# Designing a nanobody against a PqqD family chaperone

A helical glutamate, in contact with much of the nanobody's CDR3 loop, stands out on this target, a lasso peptide biosynthesis PqqD family chaperone from an unclassified Streptomyces. All structures and outcomes here come from computation, not experiment.

The target sequence, possibly a single domain: MLNLRQDVSVAVVEDGMVLLDGRSGRYYQVNDSGALVLGVLIEGGGEEEAADALTERYGVARGQALADIDKIVRRLCSTGLMTS

The starting nanobody: QVQLVESGGGLVQAGGSLRLSCAASGRTSSSKTMGWFRQAQGKEREFVATIEWIGGTTYYTNSVKGRFTISRDDATNTVYLQMNSLKPEDTAIYYCAAGFVRSRLLAQYALFYAYWGQGTQVTVSS

The predicted pose of the binder on its target:
Amino acid sequence: MLNLRQDVSVAVVEDGMVLLDGRSGRYYQVNDSGALVLGVLIEGGGEEEAADALTERYGVARGQALADIDKIVRRLCSTGLMTS
Amino acid sequence: QVQLVESGGGLVQAGGSLRLSCAASGRTSSSKTMGWFRQAQGKEREFVATIEWIGGTTYYTNSVKGRFTISRDDATNTVYLQMNSLKPEDTAIYYCAAGFVRSRLLAQYALFYAYWGQGTQVTVSS
């Protein structure tokens, strides 16, 4: 299960999310589709549910949605904001 | 593929009540939440109330707490907004929406809603 680190703060804005890393003080901006994916995942949803949400909200093909989700998750994990 | 149709709007005197209905067709398993948003003339759309479809947990914006009640009828796939003690500042177009998140933090934001009704006008006269 993927989780945000405890000391990461989330602010939802009109065009996405801003994540504040409480350890480093760095800000990370996530666009509206990334925010939708992240929202589903941090509530305990899976990549399948996130892909369904992307398809329904933005009309993306399921294969592209899964690829986009994988890219978002890898980026957030590589910055240390999410853990497995 | 989800279609939402609102009804029940109208003109009412301050202190009165209205019940809005939102009939949903084609609801998918990815839809976690139904909600009501409103938009007064010249203002941004704002969150009113939301209900988690499976668990039934509800959240309300502060200005309607104690006066408005959101509920659902699973058998008819319909969500209701009972609006009591109406005030002129409740005047707005009310929109039903279906979304993908259920937490208090997230479900108040339109970003997480993909399906919207056409809106129903509520006008509260003094």
């Amino acid at each position: 299960m993927l989780n945000l680190r405890q000391d990461v703060s989330v602010a939802v804005v009109e065009d996405g999310m801003v994540l504040l890393d409480g350890r480093s003080g760095r800000y990370y901006q996530v666009n509206d589709s990334g925010a939708l994916v992240l929202g589903v995942l941090i509530e305990g949803g899976g990549e399948e549910e996130a892909a369904d949400a992307l398809t329904e909200r933005y009309g993306v093909a399921r294969g592209q949605a899964l690829a986009d989700i994988d890219k978002i998750v890898r980026r957030l994990c590589s910055t240390g904001l999410m853990t497995s | 593929q989800v279609q939402l149709v609102e009804s029940g709007g109208g003109l009412v005197q301050a202190g009165g009540s209205l019940r809005l209905s939102c009939a949903a067709s084609g609801r998918t398993s990815s839809s976690k939440t139904m909600g009501w948003f409103r938009q007064a003339q010249g203002k941004e759309r704002e969150f009113v109330a939301t209900i988690e479809w499976i668990g039934g947990t509800t959240y309300y914006t502060n200005s309607v707490k104690g006066r408005f009640t959101i509920s659902r009828d699973d058998a008819t796939n319909t969500v209701y907004l009972q609006m009591n003690s109406l005030k002129p500042e409740d005047t707005a177009i009310y929109y039903c929406a279906a979304g993908f998140v259920r937490s208090r933090l997230l479900a108040q934001y339109a970003l997480f809603y993909a399906y919207w009704g056409q809106g129903t006008q509520v006008t509260v006269s003094s």

Numbering runs sequentially along each chain, without an antibody scheme. Every substitution is in the binder, and each trial is compared with the parent, the best design so far.

## Trial 1

Problem: Binder S30, in CDR1, hydrogen-bonds to target E56. Which way does S30Q shift predicted affinity?

Solution: Downward. Q30 only grazes target D52, while binder T28 loses E56 and F100 loses R57. This wider loosening may matter more than the serine's own bond.

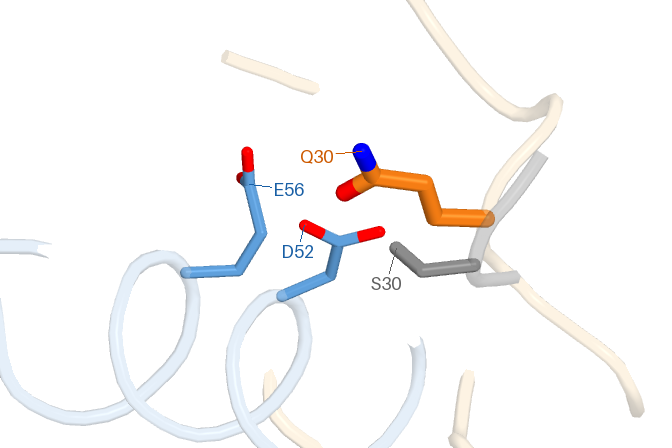
S30Q beside target D52 and E56, with the old side chain gray, the new one orange and target residues blue. In every panel, a dashed line is a polar contact in that particular model; the text counts only contacts that most of the models share.

## Trial 2

Problem: Binder F100, in CDR3, packs against target L36, A53, E56 and R57. Would F100P help or hurt the modelled interaction?

Solution: Hurt, badly. P100 touches only target V40, and CDR1 releases E56. Proline probably covers too little helical surface and constrains the loop.

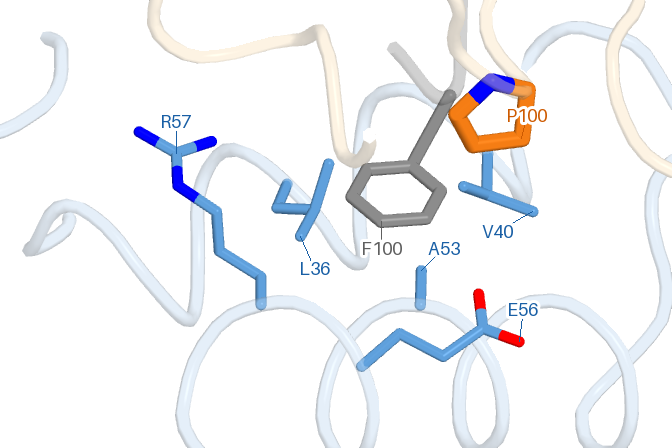
F100P with target L36, V40, A53, E56 and R57.

## Trial 3

Problem: Besides F100's contacts, binder L106 packs on target G39, I42 and E43, Y113's backbone bonds to R57, and Y115 bonds to E56. Can I order F100Y+L106T+Y113R+Y115K without worrying about losing binding?

Solution: No, predicted binding drops sharply. The model finds no reliable placement, so no single substitution can be blamed.

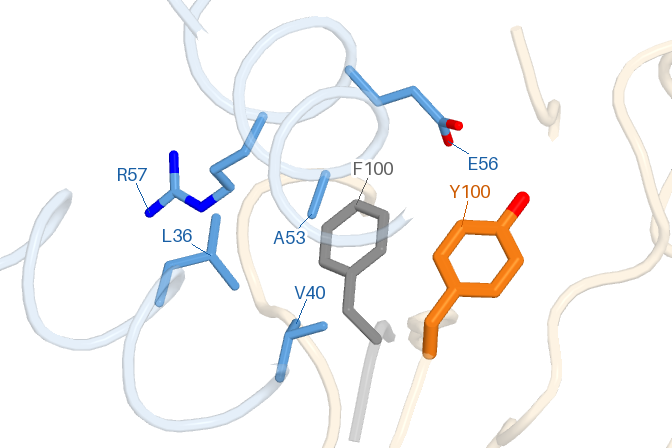
F100Y, laid onto the parent's pose, near target L36, A53 and R57.

## Trial 4

Problem: Binder L106 lies against target G39, I42 and E43. What consequence does L106W have?

Solution: Predicted binding becomes much weaker. W106 reaches target V10, V12 and M17 but leaves G39 and I42, and binder R102 loses its bond to E43's backbone. The indole seems too bulky to sit against the helix.

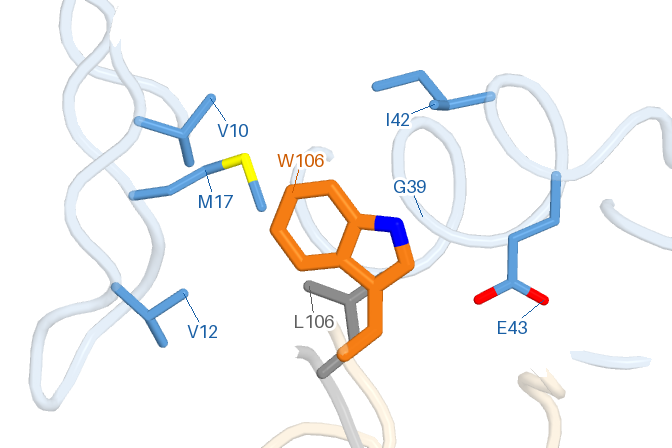
L106W among target V10, V12, M17, G39, I42 and E43.

## Trial 5

Problem: Binder F112, in CDR3, packs on hydrophobic target V12, M17 and L36. Judge F112W: does predicted binding drop?

Solution: Yes, steeply. W112 keeps those partners, adds target A35 and G39, and bonds to the backbone of A35 and L36. However, binder T28 and S30 lose E56, which Q1 picks up. The larger ring may wedge the binder out of position.

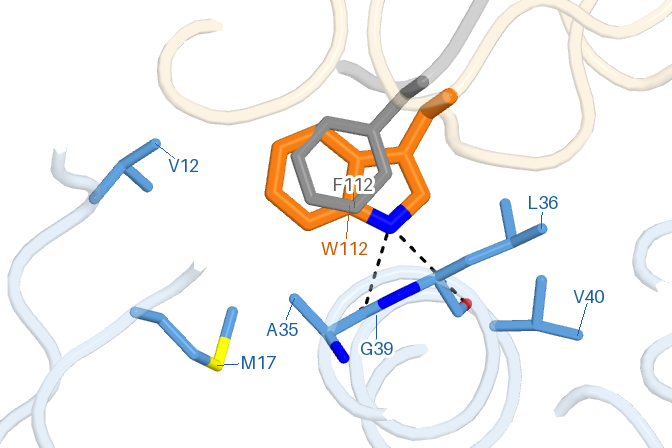
F112W with target V12, M17, A35, L36 and G39.

## Trial 6

Problem: Binder F100 spans target L36, A53, E56 and R57. Predict the direction in which F100L shifts affinity.

Solution: Neither direction; predicted affinity is about unchanged, and the parent stays. L100 keeps only L36 and A53, suggesting that hydrophobic cover there matters more than aromaticity.

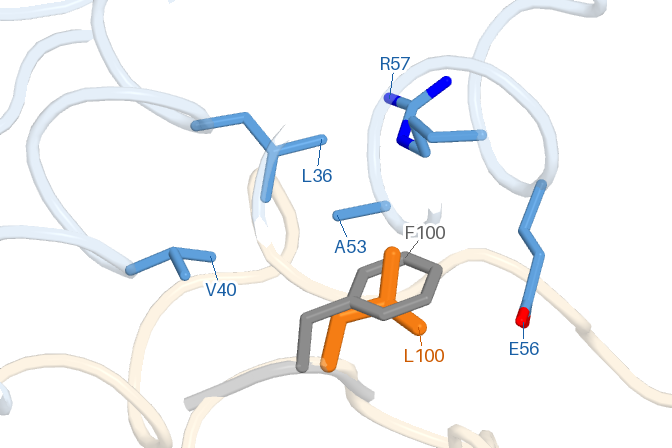
F100L with target L36, A53, E56 and R57.

## Trial 7

Problem: Binder S30 and F100 both touch target E56, R102 bonds to E43, and E52 in CDR2 has no steady partner. Would S30R+E52I+F100Y+R102S help or hurt?

Solution: Hurt, greatly, in the model. R30 forms a salt bridge with target D52 but approaches R62. Y100 moves to V40, E49 and A53, S102 holds E43, and I52 remains unengaged. Repulsion from R62 may contribute, though nothing isolates it.

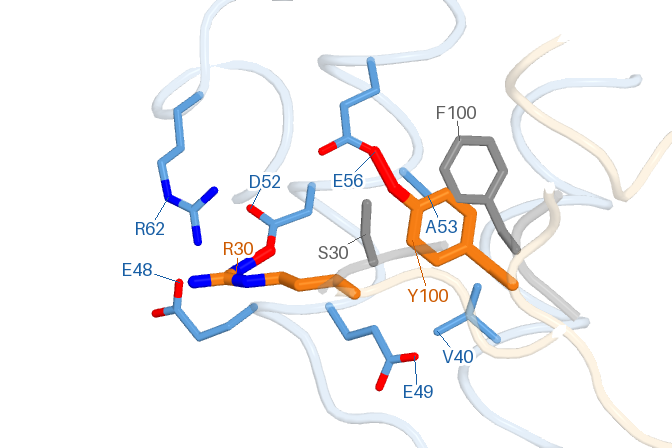
F100Y and S30R near target V40, E49, D52, A53 and R62.

## Trial 8

Problem: Binder Y109, in CDR3, rests on target V12, a strand residue. Can I order Y109R without risking binding?

Solution: Yes, predicted binding improves. R109 still packs on V12 and now hydrogen-bonds to its backbone, while binder L105 also settles against V12. Arginine's greasy stem and polar tip probably suit both parts of that residue. Y109R joins the parent.

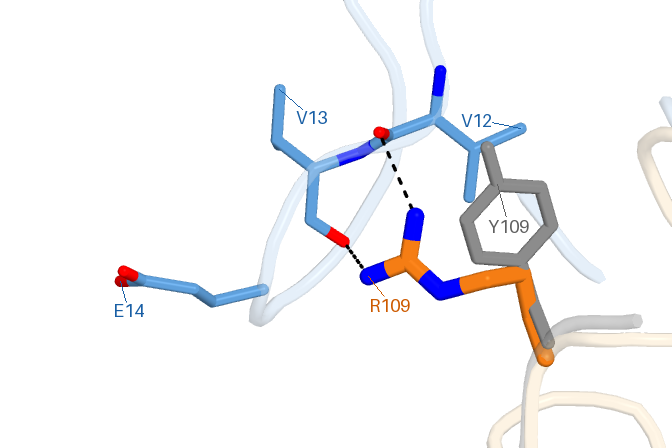
Y109R beside target V12, V13 and E14.

## Trial 9

Problem: Binder F100 still covers target L36, A53, E56 and R57. What consequence does F100Y alone have?

Solution: Predicted binding becomes weaker. Y100 keeps only L36 and A53, and binder Y115 loses its bond to E56. Leucine manages with those same partners, so the hydroxyl may be awkward in this pose.

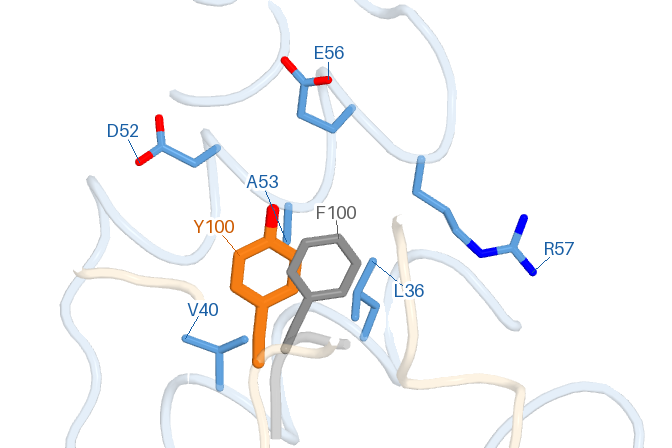
F100Y with target L36, A53, E56 and R57.

## Trial 10

Problem: Binder L106 contacts target G39, I42 and E43. Judge L106F: does predicted binding drop?

Solution: No, it holds steady, and the parent keeps leucine. F106 adds target V10, V12 and M17. Unlike tryptophan, it retains G39 and I42, which may explain the tolerance.

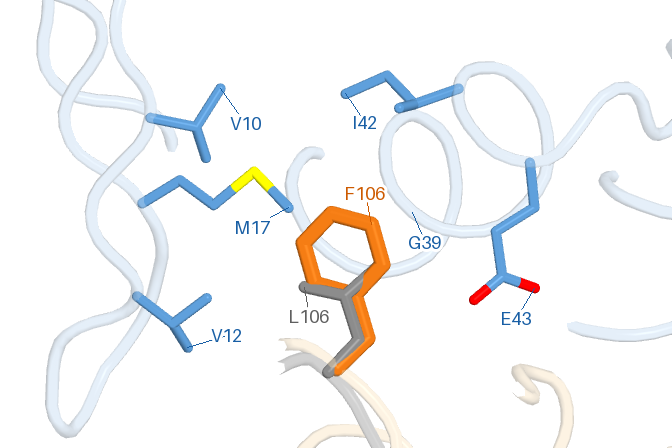
L106F among target V10, V12, M17, G39, I42 and E43.

## Trial 11

Problem: Binder V101 and L106 pack on target G39 and E43, S103 bonds to E43, and L105 touches V12. Which way does V101Y+S103K+L105M+L106A shift predicted affinity?

Solution: Downward. The binder shifts, with Y101 spreading toward target M17, K103 bonding to V10's backbone, M105 staying on V12 and A106 hardly touching anything. CDR1 loses its bonds to E56 and E49. The new contacts apparently fail to repay these losses.

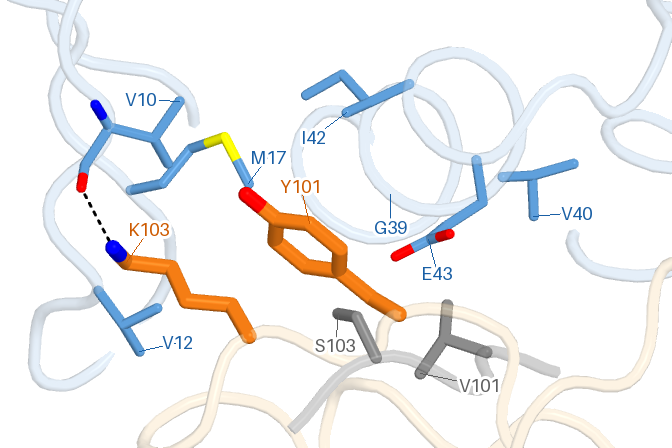
V101Y and S103K near target V10, V12, M17, G39 and E43.

## Trial 12

Problem: Binder F100 and F112 share target L36, L105 touches V12, and L111 meets G16, D32 and R57. Would F100S+L105Y+L111H+F112L help or hurt?

Solution: Hurt, severely, by prediction. In a shifted pose, S100 bonds to target E56, Y105 meets V10, H111 keeps only R57, and L112 moves to D32. Uncovering L36 and M17 is a plausible cost, though individual effects are inseparable.

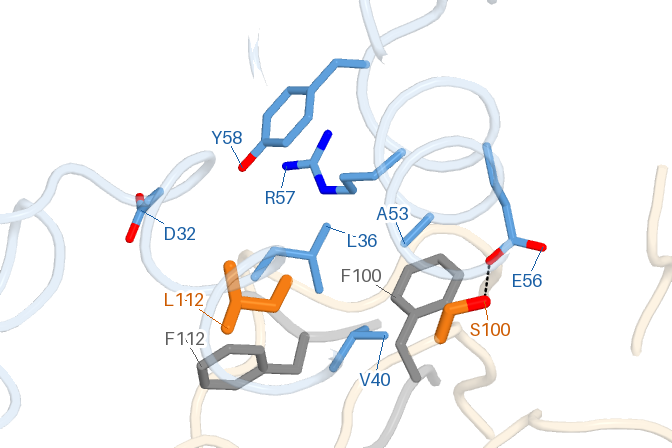
F100S and F112L near target D32, L36, A53 and E56.

## Trial 13

Problem: Binder S30 hydrogen-bonds to target E56. Can I order S30N without losing binding?

Solution: Yes, predicted binding holds steady; the parent is unchanged. N30 packs on target D52, and both it and binder T28 go without bonds to E56. Those bonds therefore look dispensable.

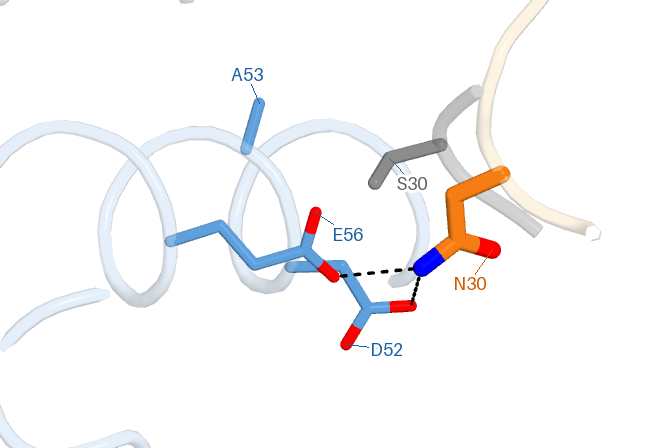
S30N with target D52, A53 and E56.

## Trial 14

Problem: Binder F100 and F112 pack on target L36, S103 bonds to E43, and Y115 bonds to E56. What consequence does F100V+S103D+F112W+Y115R have?

Solution: Predicted binding becomes far weaker, with no dependable pose. F112W is already costly alone, and D103 could repel E43, but the cause remains unresolved.

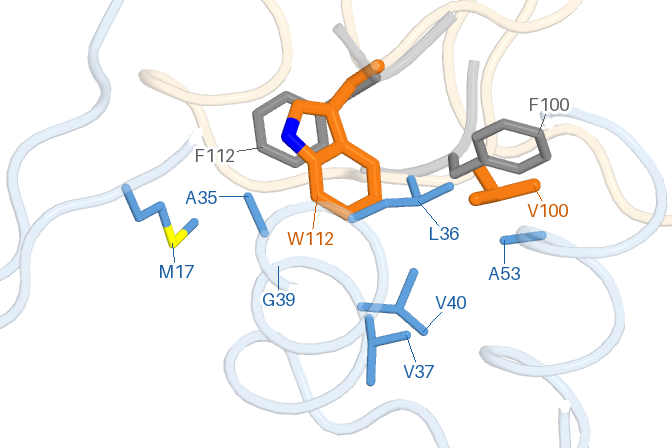
F112W and F100V, laid onto the parent's pose, near target M17, L36, V40 and A53.

## Trial 15

Problem: Binder A114, late in CDR3, touches target R57. Judge A114L: does predicted binding drop?

Solution: Yes, heavily. L114 adds target L36 and A53, while binder F100 leaves L36 for V40 and CDR1 releases E56. Leucine probably competes for space that F100 already fills.

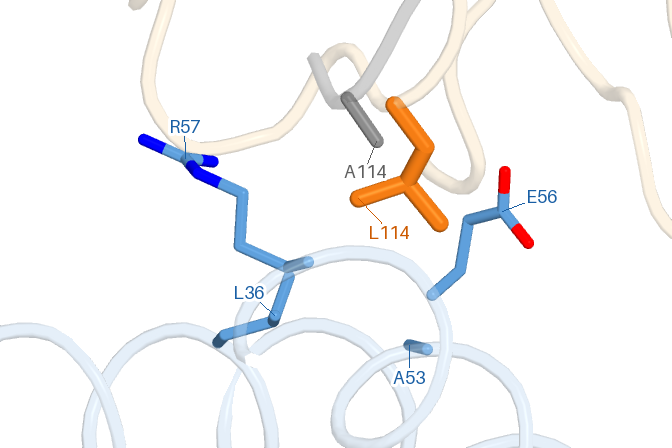
A114L with target L36, A53, E56 and R57.

## Trial 16

Problem: Binder S31 and M34, in CDR1, lack steady target contacts. F100 covers target L36, A53, E56 and R57, and R102 forms hydrogen bonds and a salt bridge with E43. Predict how S31L+M34I+F100Y+R102S shifts affinity.

Solution: Upward; predicted affinity rises, and this becomes the parent. Y100 packs on target V40, E49 and A53, and S102 keeps a backbone bond to E43. Binder S30 switches from E56 to E49, and K32 from E49 to E43's backbone. L31 and I34 make no steady contact but might reshape CDR1. F100Y is unfavorable alone, and trial 7 also pairs it with R102S, so the gain appears to depend on context.

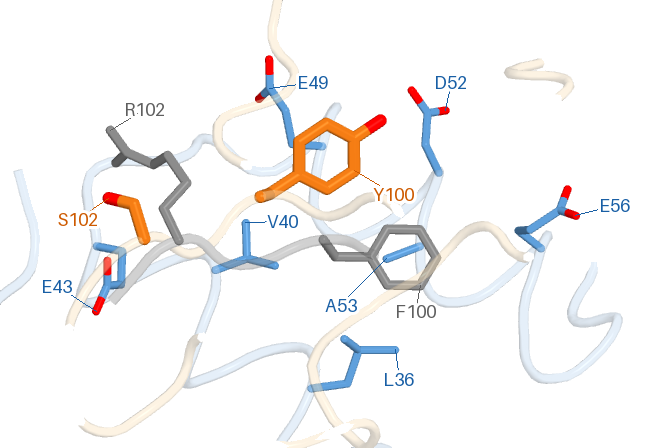
F100Y and R102S with target V40, E43, E49 and A53.

## Trial 17

Problem: Binder V101 packs on target G39 and E43. Would V101I help or hurt?

Solution: Hurt, the model predicts. I101 has the same partners, so the contacts offer no explanation. The fit over glycine may simply be tight.

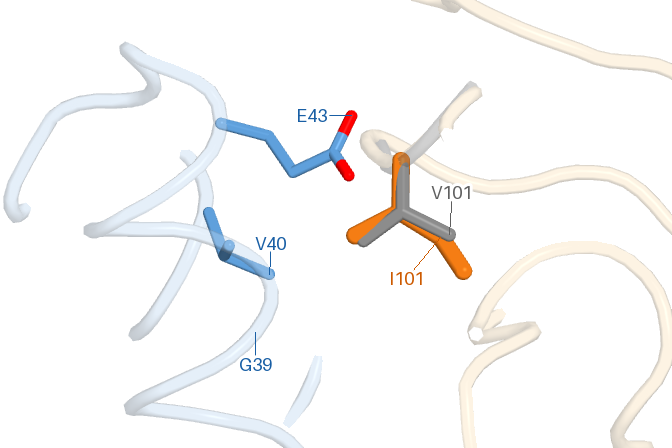
V101I against target G39, V40 and E43.

## Trial 18

Problem: Binder S30 now packs on and bonds to target E49. Can I order S30R without losing binding?

Solution: Yes, predicted binding stays about level, and the parent keeps serine. R30 forms a salt bridge with E49, which may merely repay the cost of desolvating and ordering a long side chain.

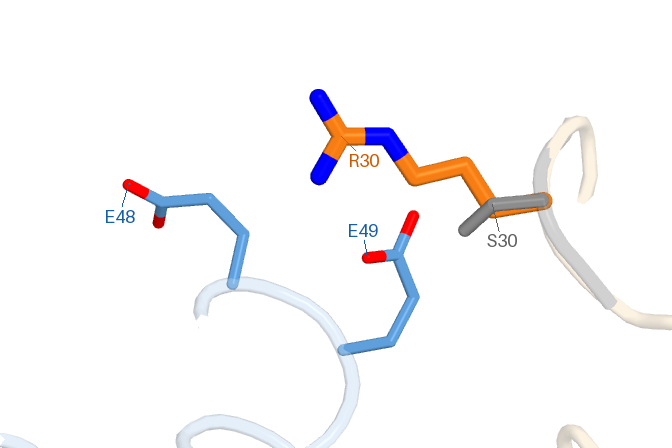
S30R beside target E48 and E49.

## What this target wants

The best design comes from trial 16 and carries S31L+M34I+F100Y+R102S+Y109R. It has a confidently modelled interface and is predicted to bind far better than the start.

Its sequence: QVQLVESGGGLVQAGGSLRLSCAASGRTSSLKTIGWFRQAQGKEREFVATIEWIGGTTYYTNSVKGRFTISRDDATNTVYLQMNSLKPEDTAIYYCAAGYVSSRLLAQRALFYAYWGQGTQVTVSS

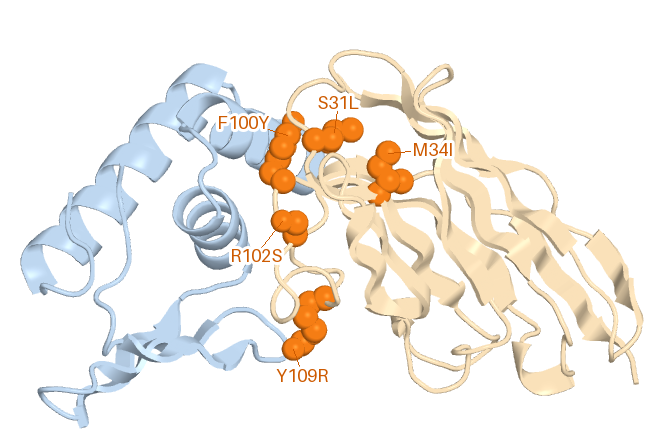
The final complex, target pale blue and binder pale orange, with side chains that differ from the start as orange spheres.

The predictions favor an interface carried by CDR3. Binder F112 suits the hydrophobic patch around target V12, M17 and L36. Position 106 takes leucine or phenylalanine against target G39 and E43, with valine preferred at 101. Target E43 is held by the backbone at binder 102 and by S103, while arginine at 109 packs on V12 and bonds to the backbone of V12 and V13.

Binder position 100 needs a sizeable hydrophobic side chain near target A53: phenylalanine or leucine in the starting pose, tyrosine only with suitable companion substitutions. Position 30 is more forgiving, though glutamine is disfavored and arginine adds nothing.

The predictions argue against proline at 100, tryptophan at 106 or 112, isoleucine at 101 and leucine at 114. Extra bulk can add local contacts while loosening the rest of the modelled interface.